Student: The target is a tetratricopeptide repeat protein from a Saprospiraceae bacterium, possibly one domain of it: MDRVALLTSYLEETPDDPFLHFALAQEYANQQKTEEAIKKYEYLLREHPDYVGTYYHAGQAYEQLDNAERAMEIYNLGINVALRLQDKHSASELEGVKMLLEEKL
The starting antibody Fv, heavy chain then light, each numbered sequentially from its first residue: VH: QVQLVQSGAEVKKPGSSVKVSCKASGGTSKYDSVSWVRQAPGQGLEWMGGIFLLKGTTNYAQKFQGRVTITADESTSTAYMELSSLRSEDTAVYYCARDREFNFYLEFWGQGTLVTVSS VL: DIQMTQSPSSLSASVGDRVTITCRASQSIRNDLNWYQQKPGKAPKLLIYAASNLQSGVPSRFSGSGSGTDFTLTISSLQPEDFATYYCQQYLNFPFTFGQGTKVEIK

Predicted structure:
Amino acid sequence: MDRVALLTSYLEETPDDPFLHFALAQEYANQQKTEEAIKKYEYLLREHPDYVGTYYHAGQAYEQLDNAERAMEIYNLGINVALRLQDKHSASELEGVKMLLEEKL
Amino acid sequence: QVQLVQSGAEVKKPGSSVKVSCKASGGTSKYDSVSWVRQAPGQGLEWMGGIFLLKGTTNYAQKFQGRVTITADESTSTAYMELSSLRSEDTAVYYCARDREFNFYLEFWGQGTLVTVSS
Amino acid sequence: DIQMTQSPSSLSASVGDRVTITCRASQSIRNDLNWYQQKPGKAPKLLIYAASNLQSGVPSRFSGSGSGTDFTLTISSLQPEDFATYYCQQYLNFPFTFGQGTKVEIK
């Protein structure tokens, strides 16, 4: 049994658990299945907007698909959420990748 | 910091069973898993099996299938490994190890429990 | 099961030496490989995860590389506390499997 199969089986019983969706997205990204990963990140952005871990990784995935507009939107949303939740580390990470993306444009 | 403390050394006769405990303290998560890894004297590391704490799902190495049972008690933050039908070849140090949140990196290890099987 | 083969089984080295240990998987494991250090009488300690990521608190003289089937652990300048046995371990699929170990001894 691999991680995708395990996480998918757990989601059948607890389909709204944000951690399980995030873990599955990360495994899809590790397998270079970027579109499958993005489907999970978008679910998290919609249904669990305060799950701060989503924003960095979702933005990176959209950069991989050359969608800088969506990546920038996600980074900005993530900075606002991180600051509201007083997560200065996440805010700093997101500001860093936002600046790097701006330099490429 | 997660810390794992295992039960003490045991001396067993062939044919009996042993049950080793592994108590966790610190910042643990229901998304963690616990593995059991043994090491015979002078030998390498051997993964025996593990348990995912969220639903109690177990996986065992084929070599131990039918002899090993891994359980967890979330109320006491303690995992258990029971090995039955002991043989002299089962003499080893038994480690519990804990990963974080489905990452499968065995980051935290117990101190090990020596199980000696002799007549 | 995925077999993990380490090379060499043992080596002798001096403080300051560059040490290289290799690990080969019997099939592709992508980058799902960990490296552990074990000193006598002690539990293993995680050094490297996902082939190349340095675990928190591990000195920067340790590094990992490789993907697929061939992986390398490097100690850039061996220190006295690095004399130990090193294990690779795959975590792509159950059962998790370890290499047989590489003992690094003082010359």
Every structure and effect here is computed, not measured: each effect rests on how a structure prediction model scores the interface. What happens with heavy K30R in CDR-H1, K55G in CDR-H2 and F102L in CDR-H3, made together?

Tutor: The triple variant is computed to be strongly favorable, so all three substitutions enter the reference. Heavy K30 has no steady contact, and R30 only grazes target D17. Heavy K55 forms a salt bridge with target E13 and lies against Y10; G55 gives up nearly all of that. Heavy F102 touches target L6, L7, Y10, F19 and L20, while the smaller L102 keeps only Y10 and F19. Nearby, heavy F52 moves from L6 to Y10 and L20, and heavy L54 moves from Y10 to T14. Perhaps the smaller side chains let the loops settle differently, but the three changes came together, so none can take the credit.

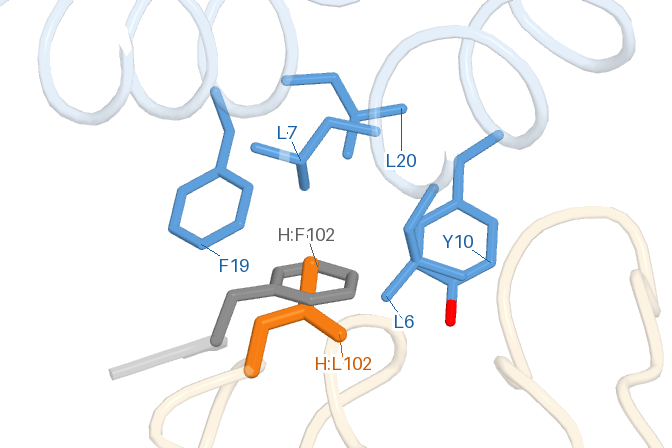
Heavy F102L, with the old side chain in gray, the new one in orange and target residues L6, L7, Y10, F19 and L20 in blue. In every panel, a dashed line is a polar contact in that particular model; some don't hold up in repeat predictions, and the text doesn't count them.

Student: Next is heavy L54M in CDR-H2. In the reference, L54 rests against target T14. Does another hydrophobic side chain do the same job?

Tutor: Heavy L54M is predicted to bind far worse, and L54 stays. The model no longer places the variant confidently, so its contacts can't be read. Methionine is also hydrophobic but longer and unbranched, so the likely issue is shape: it may not fit where the compact leucine does.

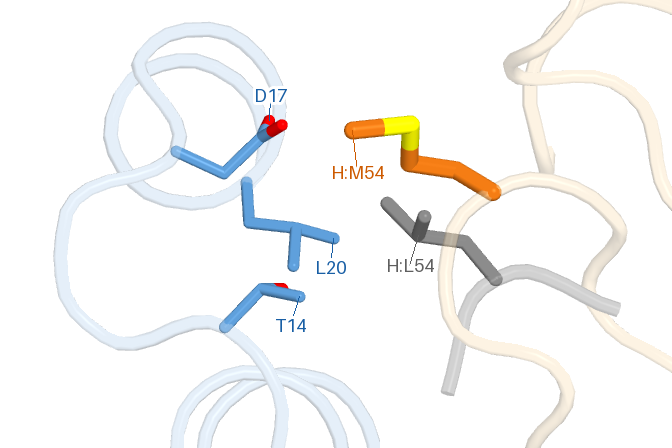
Heavy L54M beside target residues T14, D17 and L20.

Student: What about light R30Y in CDR-L1? R30 has a salt bridge with target E27, but it also sits close to R3, which carries the same charge.

Tutor: Predicted affinity falls sharply with light R30Y, so R30 is kept. Again the model gives no dependable placement for the variant. Tyrosine is neutral and can't replace the salt bridge with E27, and that loss probably outweighs any relief from the like charge of R3.

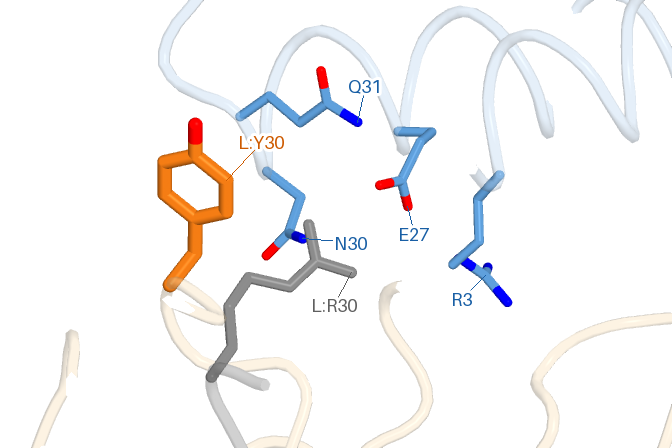
Light R30Y beside target residues R3, E27, N30 and Q31.

Student: Light F94H, in CDR-L3, swaps one aromatic ring for a smaller, more polar one. How does it fare?

Tutor: Light F94H is a better predicted binder than the reference, and H94 is carried forward. The listed contacts are the same before and after: a backbone-to-backbone hydrogen bond with target M1, and side-chain contact with L6. They therefore don't explain the gain. Histidine's greater polarity may suit the edge of this interface, but that is only a guess.

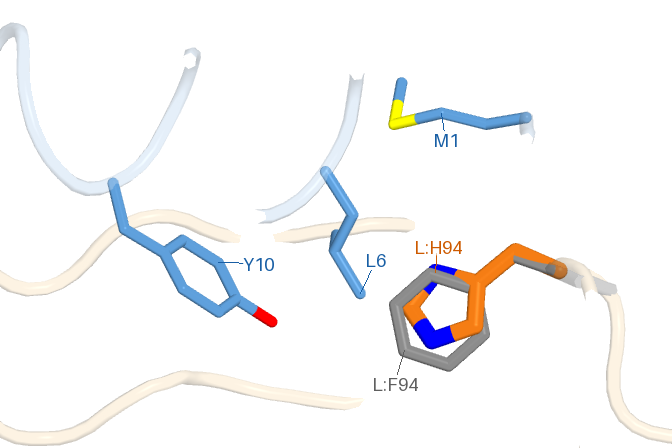
Light F94H beside target residues M1, L6 and Y10.

Student: Heavy N59 in CDR-H2 only grazes target M1, L6 and Y10. Would N59Y make more of that spot?

Tutor: Heavy N59Y is computed to be unfavorable, and N59 stays. Y59 does gain a firmer contact with M1, yet the variant as a whole is a poorer predicted binder. One more contact is not always a gain; the bulky ring may crowd its neighbors, though the contacts don't show this directly.

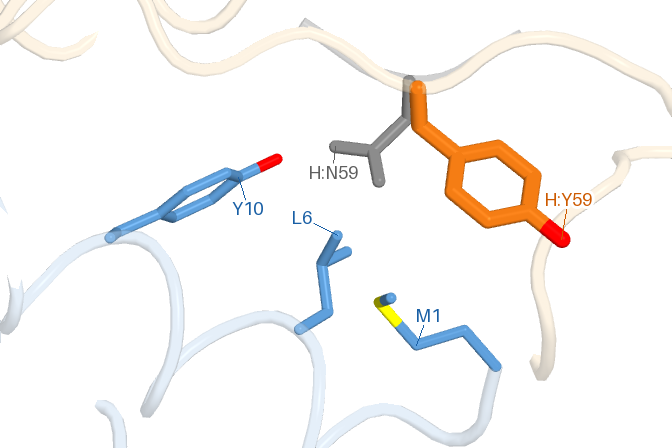
Heavy N59Y beside target residues M1, L6 and Y10.

Student: Heavy T58A is next door in CDR-H2. What does trimming that side chain do?

Tutor: Heavy T58A is predicted to be tolerated, with essentially no change, and the reference keeps T58. Neither threonine nor alanine has a steady contact with the target, which fits the flat result.

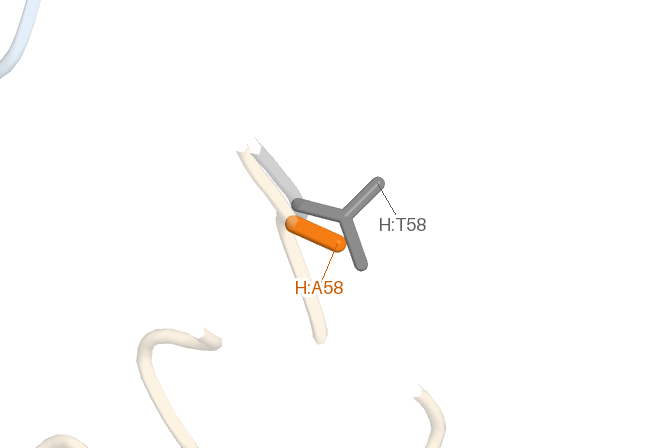
Heavy T58A, with no target residue close enough to be drawn.

Student: Now heavy T58A is combined with heavy E101K in CDR-H3 and light F96L in CDR-L3. E101K reverses a charge. Does that matter?

Tutor: Predicted affinity neither rises nor falls appreciably, so none of the three is adopted. Heavy E101 lies against target F19, and K101 does the same. F19 is uncharged, so the contact may depend little on the sign of the charge. Heavy position 58 and light position 96 have no steady contact in either form.

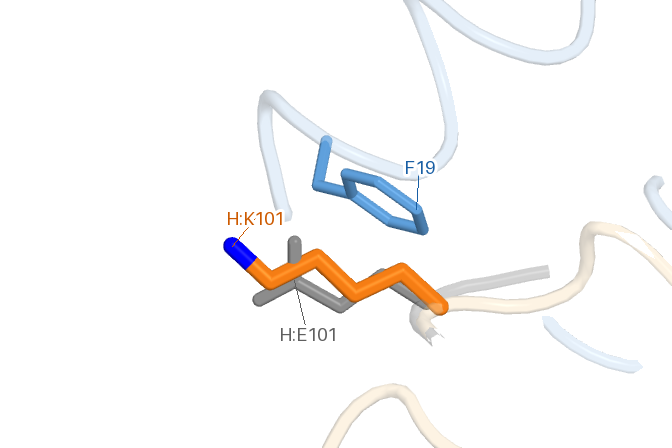
Heavy E101K beside target residue F19.

Student: And light F96L by itself?

Tutor: On its own, light F96L is also predicted to be tolerated, about level with the reference, which keeps F96. Neither side chain steadily touches the target. Heavy L102 picks up a contact with target L7, but that brings no clear benefit.

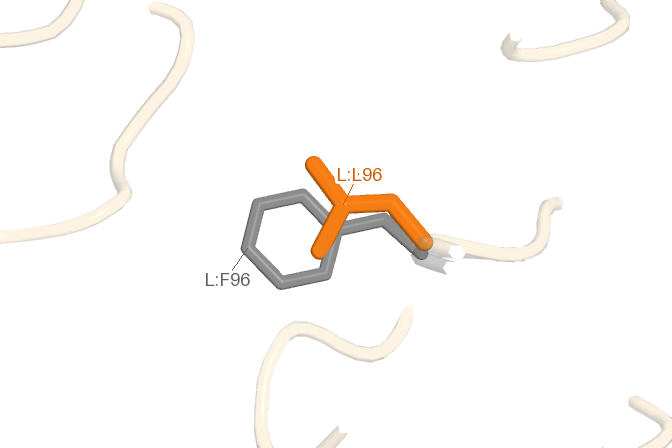
Light F96L, with no target residue close enough to be drawn.

Student: Heavy Y31 in CDR-H1 hydrogen-bonds to target D17 and also touches F19. What does Y31K do?

Tutor: Heavy Y31K leaves predicted affinity about where it was, and Y31 remains in the reference. K31 keeps the contact with F19 but loses the hydrogen bond and the contact with D17. That bond therefore seems to add little in this model, even though it looks important on paper.

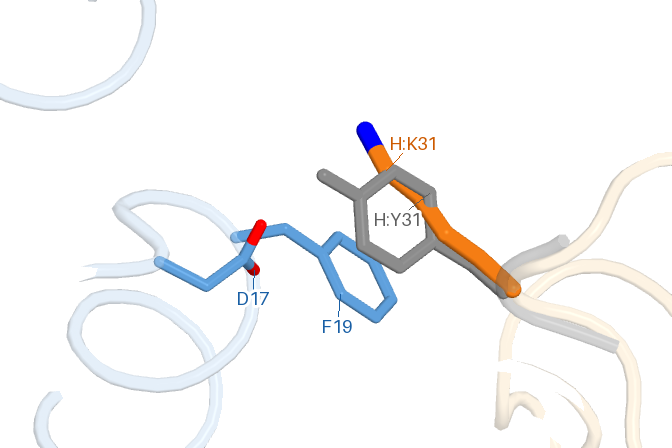
Heavy Y31K beside target residues D17 and F19.

Student: Suppose heavy Y31 becomes leucine instead, along with heavy T57R in CDR-H2 and light L92F in CDR-L3?

Tutor: Together, heavy Y31L, heavy T57R and light L92F are predicted to be severely damaging, and all three are dropped. In the reference, Y31 contacts D17 and F19, T57 touches Y10, and light L92 just grazes R3. The variant has no reliable placement, so its own contacts are unknown. Nothing here separates the three, and the blame can't be assigned.

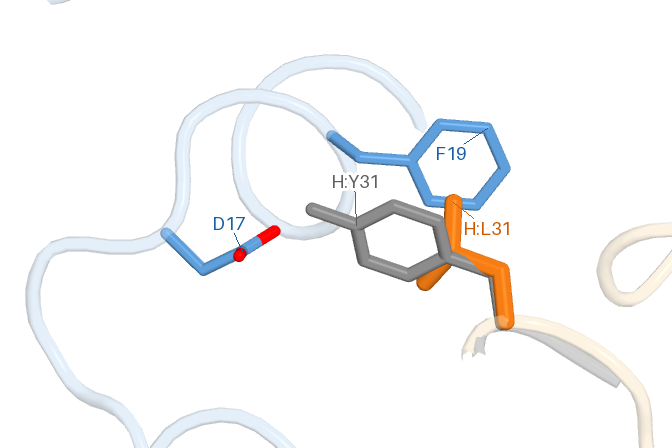
Heavy Y31L laid onto the earlier design's pose, beside target residues D17 and F19.

Student: The next variant puts phenylalanine back at heavy 102, with heavy L54I and light L92N. Where does that land?

Tutor: Far below the reference in predicted affinity, so L102, L54 and L92 all stay. The reference contacts at stake are L54 with T14, L102 with Y10 and F19, and the slight one between light L92 and R3. The model can't place the variant with confidence. F102 was present in the starting design, which did have a readable interface, so it can't simply be called incompatible; the cause remains open.

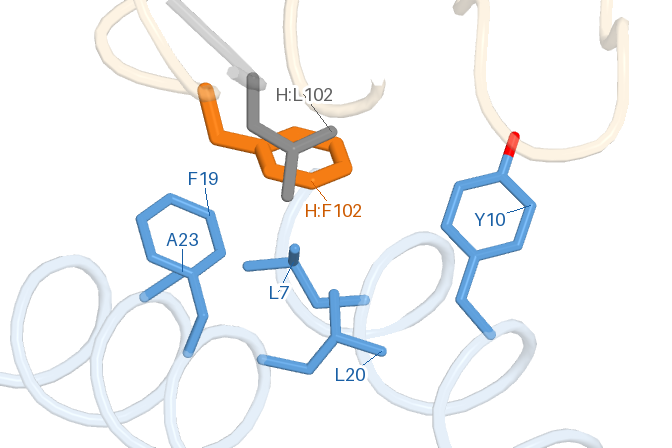
Heavy L102F beside target residues L7, Y10, F19, L20 and A23.

Student: Light R30Y returns, now with heavy E101T and light N93H. Do the companions change the picture?

Tutor: They don't rescue it: this variant is predicted to bind far worse, and nothing is carried forward. Light R30Y is strongly unfavorable alone, and losing the positive charge opposite E27 could account for much of this result too. Heavy E101 touches F19 and light N93 touches M1 and D2, but the separate effects of E101T and N93H can't be read from this combination.

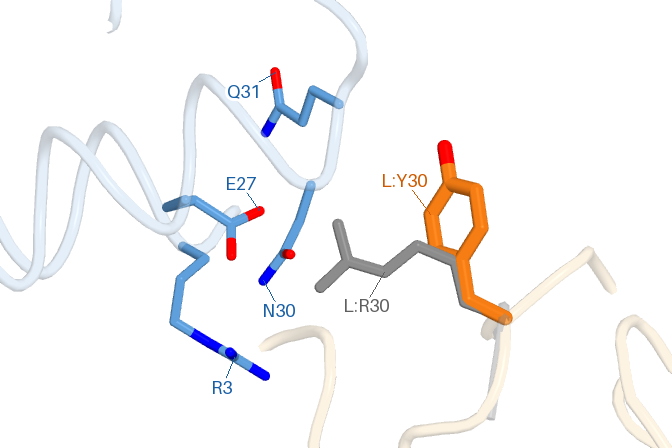
Light R30Y laid onto the earlier design's pose, beside target residues R3, E27, N30 and Q31.

Student: What about three heavy-chain substitutions together: F52Y and L54F in CDR-H2, and L102E in CDR-H3?

Tutor: The combination is computed to be highly unfavorable, and the reference is unchanged. All three positions touch the target: F52 meets Y10 and L20, L54 meets T14, and L102 meets Y10 and F19. A charged glutamate facing those two aromatic residues is a plausible liability, but the three substitutions were not separated and the variant has no trustworthy pose.

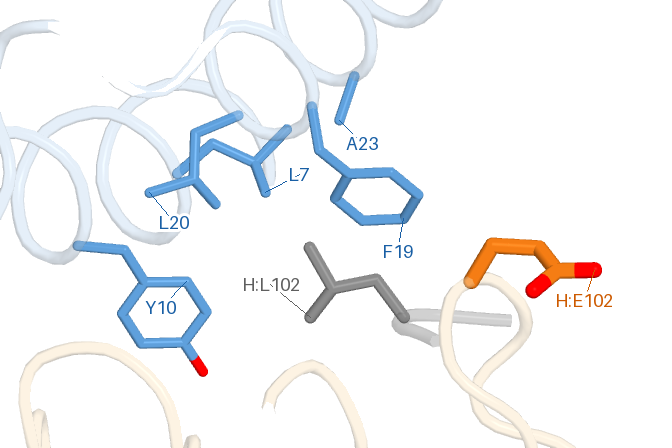
Heavy L102E laid onto the earlier design's pose, beside target residues L7, Y10, F19, L20 and A23.

Student: Light L92I is a much gentler change. Does it register?

Tutor: Hardly: light L92I is predicted to be tolerated, and L92 stays. Leucine and isoleucine are similar in size and both hydrophobic, and each only grazes target R3.

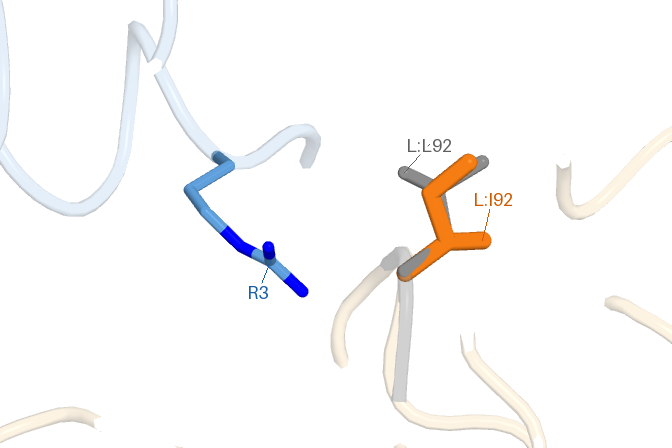
Light L92I beside target residue R3.

Student: Back at heavy 54, would a lysine work, with target D17 in the neighborhood?

Tutor: Heavy L54K is a much poorer predicted binder, so L54 remains. The model finds no confident placement, and no salt bridge with D17 can be claimed. Like methionine, lysine is long and unbranched, which again points to a need for leucine's compact shape; its charge may hurt as well.

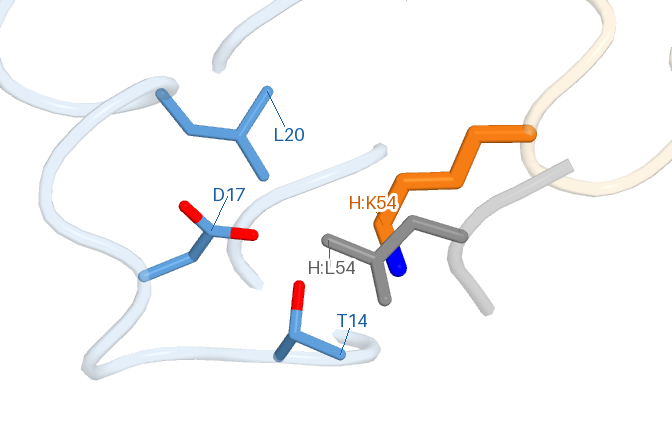
Heavy L54K beside target residues T14, D17 and L20.

Student: And heavy F52V, which swaps an aromatic ring for a small aliphatic side chain?

Tutor: Predicted affinity drops steeply with heavy F52V, and F52 is kept. F52 lies against target Y10 and L20. Valine is hydrophobic too, but it is smaller and has no ring, so it probably can't cover both residues. The variant's own contacts can't be read.

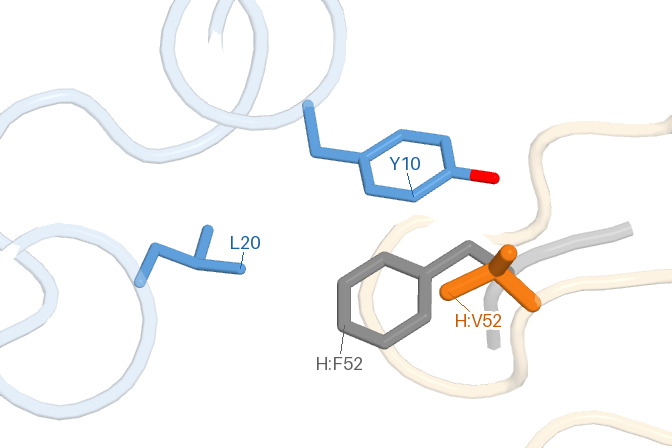
Heavy F52V beside target residues Y10 and L20.

Student: Heavy R100L in CDR-H3 removes a positive charge. What follows?

Tutor: Almost nothing: heavy R100L is about even with the reference, which keeps R100. Neither side chain has a steady target contact. Heavy L102 gains a touch on L7, again without a clear benefit.

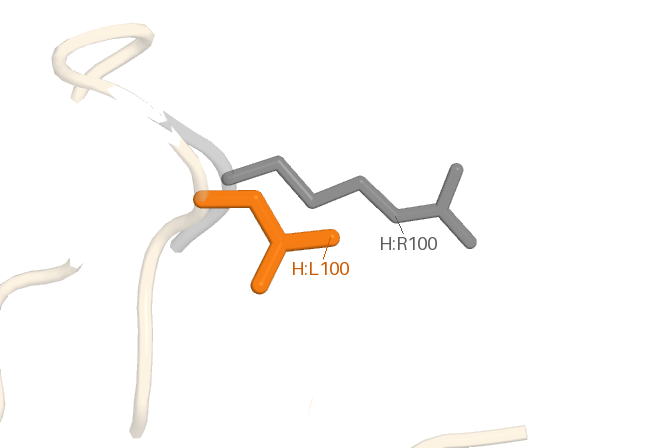
Heavy R100L, with no target residue close enough to be drawn.

Student: So which design is the overall best?

Tutor: It is the starting design plus heavy K30R, K55G and F102L and light F94H. It is predicted to bind far better than the start, though its modelled interface is only moderately confident.
Best design, heavy chain then light: VH: QVQLVQSGAEVKKPGSSVKVSCKASGGTSRYDSVSWVRQAPGQGLEWMGGIFLLGGTTNYAQKFQGRVTITADESTSTAYMELSSLRSEDTAVYYCARDRELNFYLEFWGQGTLVTVSS VL: DIQMTQSPSSLSASVGDRVTITCRASQSIRNDLNWYQQKPGKAPKLLIYAASNLQSGVPSRFSGSGSGTDFTLTISSLQPEDFATYYCQQYLNHPFTFGQGTKVEIK

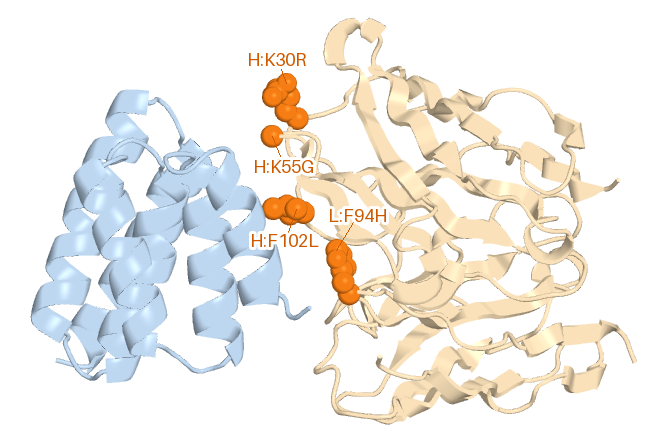
The whole final complex, with the target in pale blue, the binder in pale orange and the side chains that differ from the start as orange spheres.

Student: What does this target want from a binder?

Tutor: The predictions favor a hydrophobic heavy-chain center with a charged light-chain edge. Heavy 52 wants a large aromatic side chain against Y10 and L20; valine fails there, and tyrosine was tried only in a losing combination. Heavy 54 wants leucine: methionine and lysine each fail alone, while isoleucine and phenylalanine appear only in losing groups. Light 30 wants arginine's positive charge near E27, not a neutral tyrosine.

Light 94 favors histidine over phenylalanine, for reasons the contacts don't reveal. Heavy R30, G55 and L102 are favored as a set, so their separate merits stay unknown. Light D32 has a salt bridge with R3 that is worth keeping, although it was never tested.

The predictions advise against a bulky tyrosine at heavy 59. They leave more freedom at heavy 58 and 100 and light 96, where the side chains tried have no steady contact, and for the conservative isoleucine at light 92. Heavy 31 accepts lysine, but leucine there was tried only in a losing group. The broader lesson is to protect the few side chains the model depends on, and not to assume that an added contact, or a lost hydrogen bond, settles the outcome.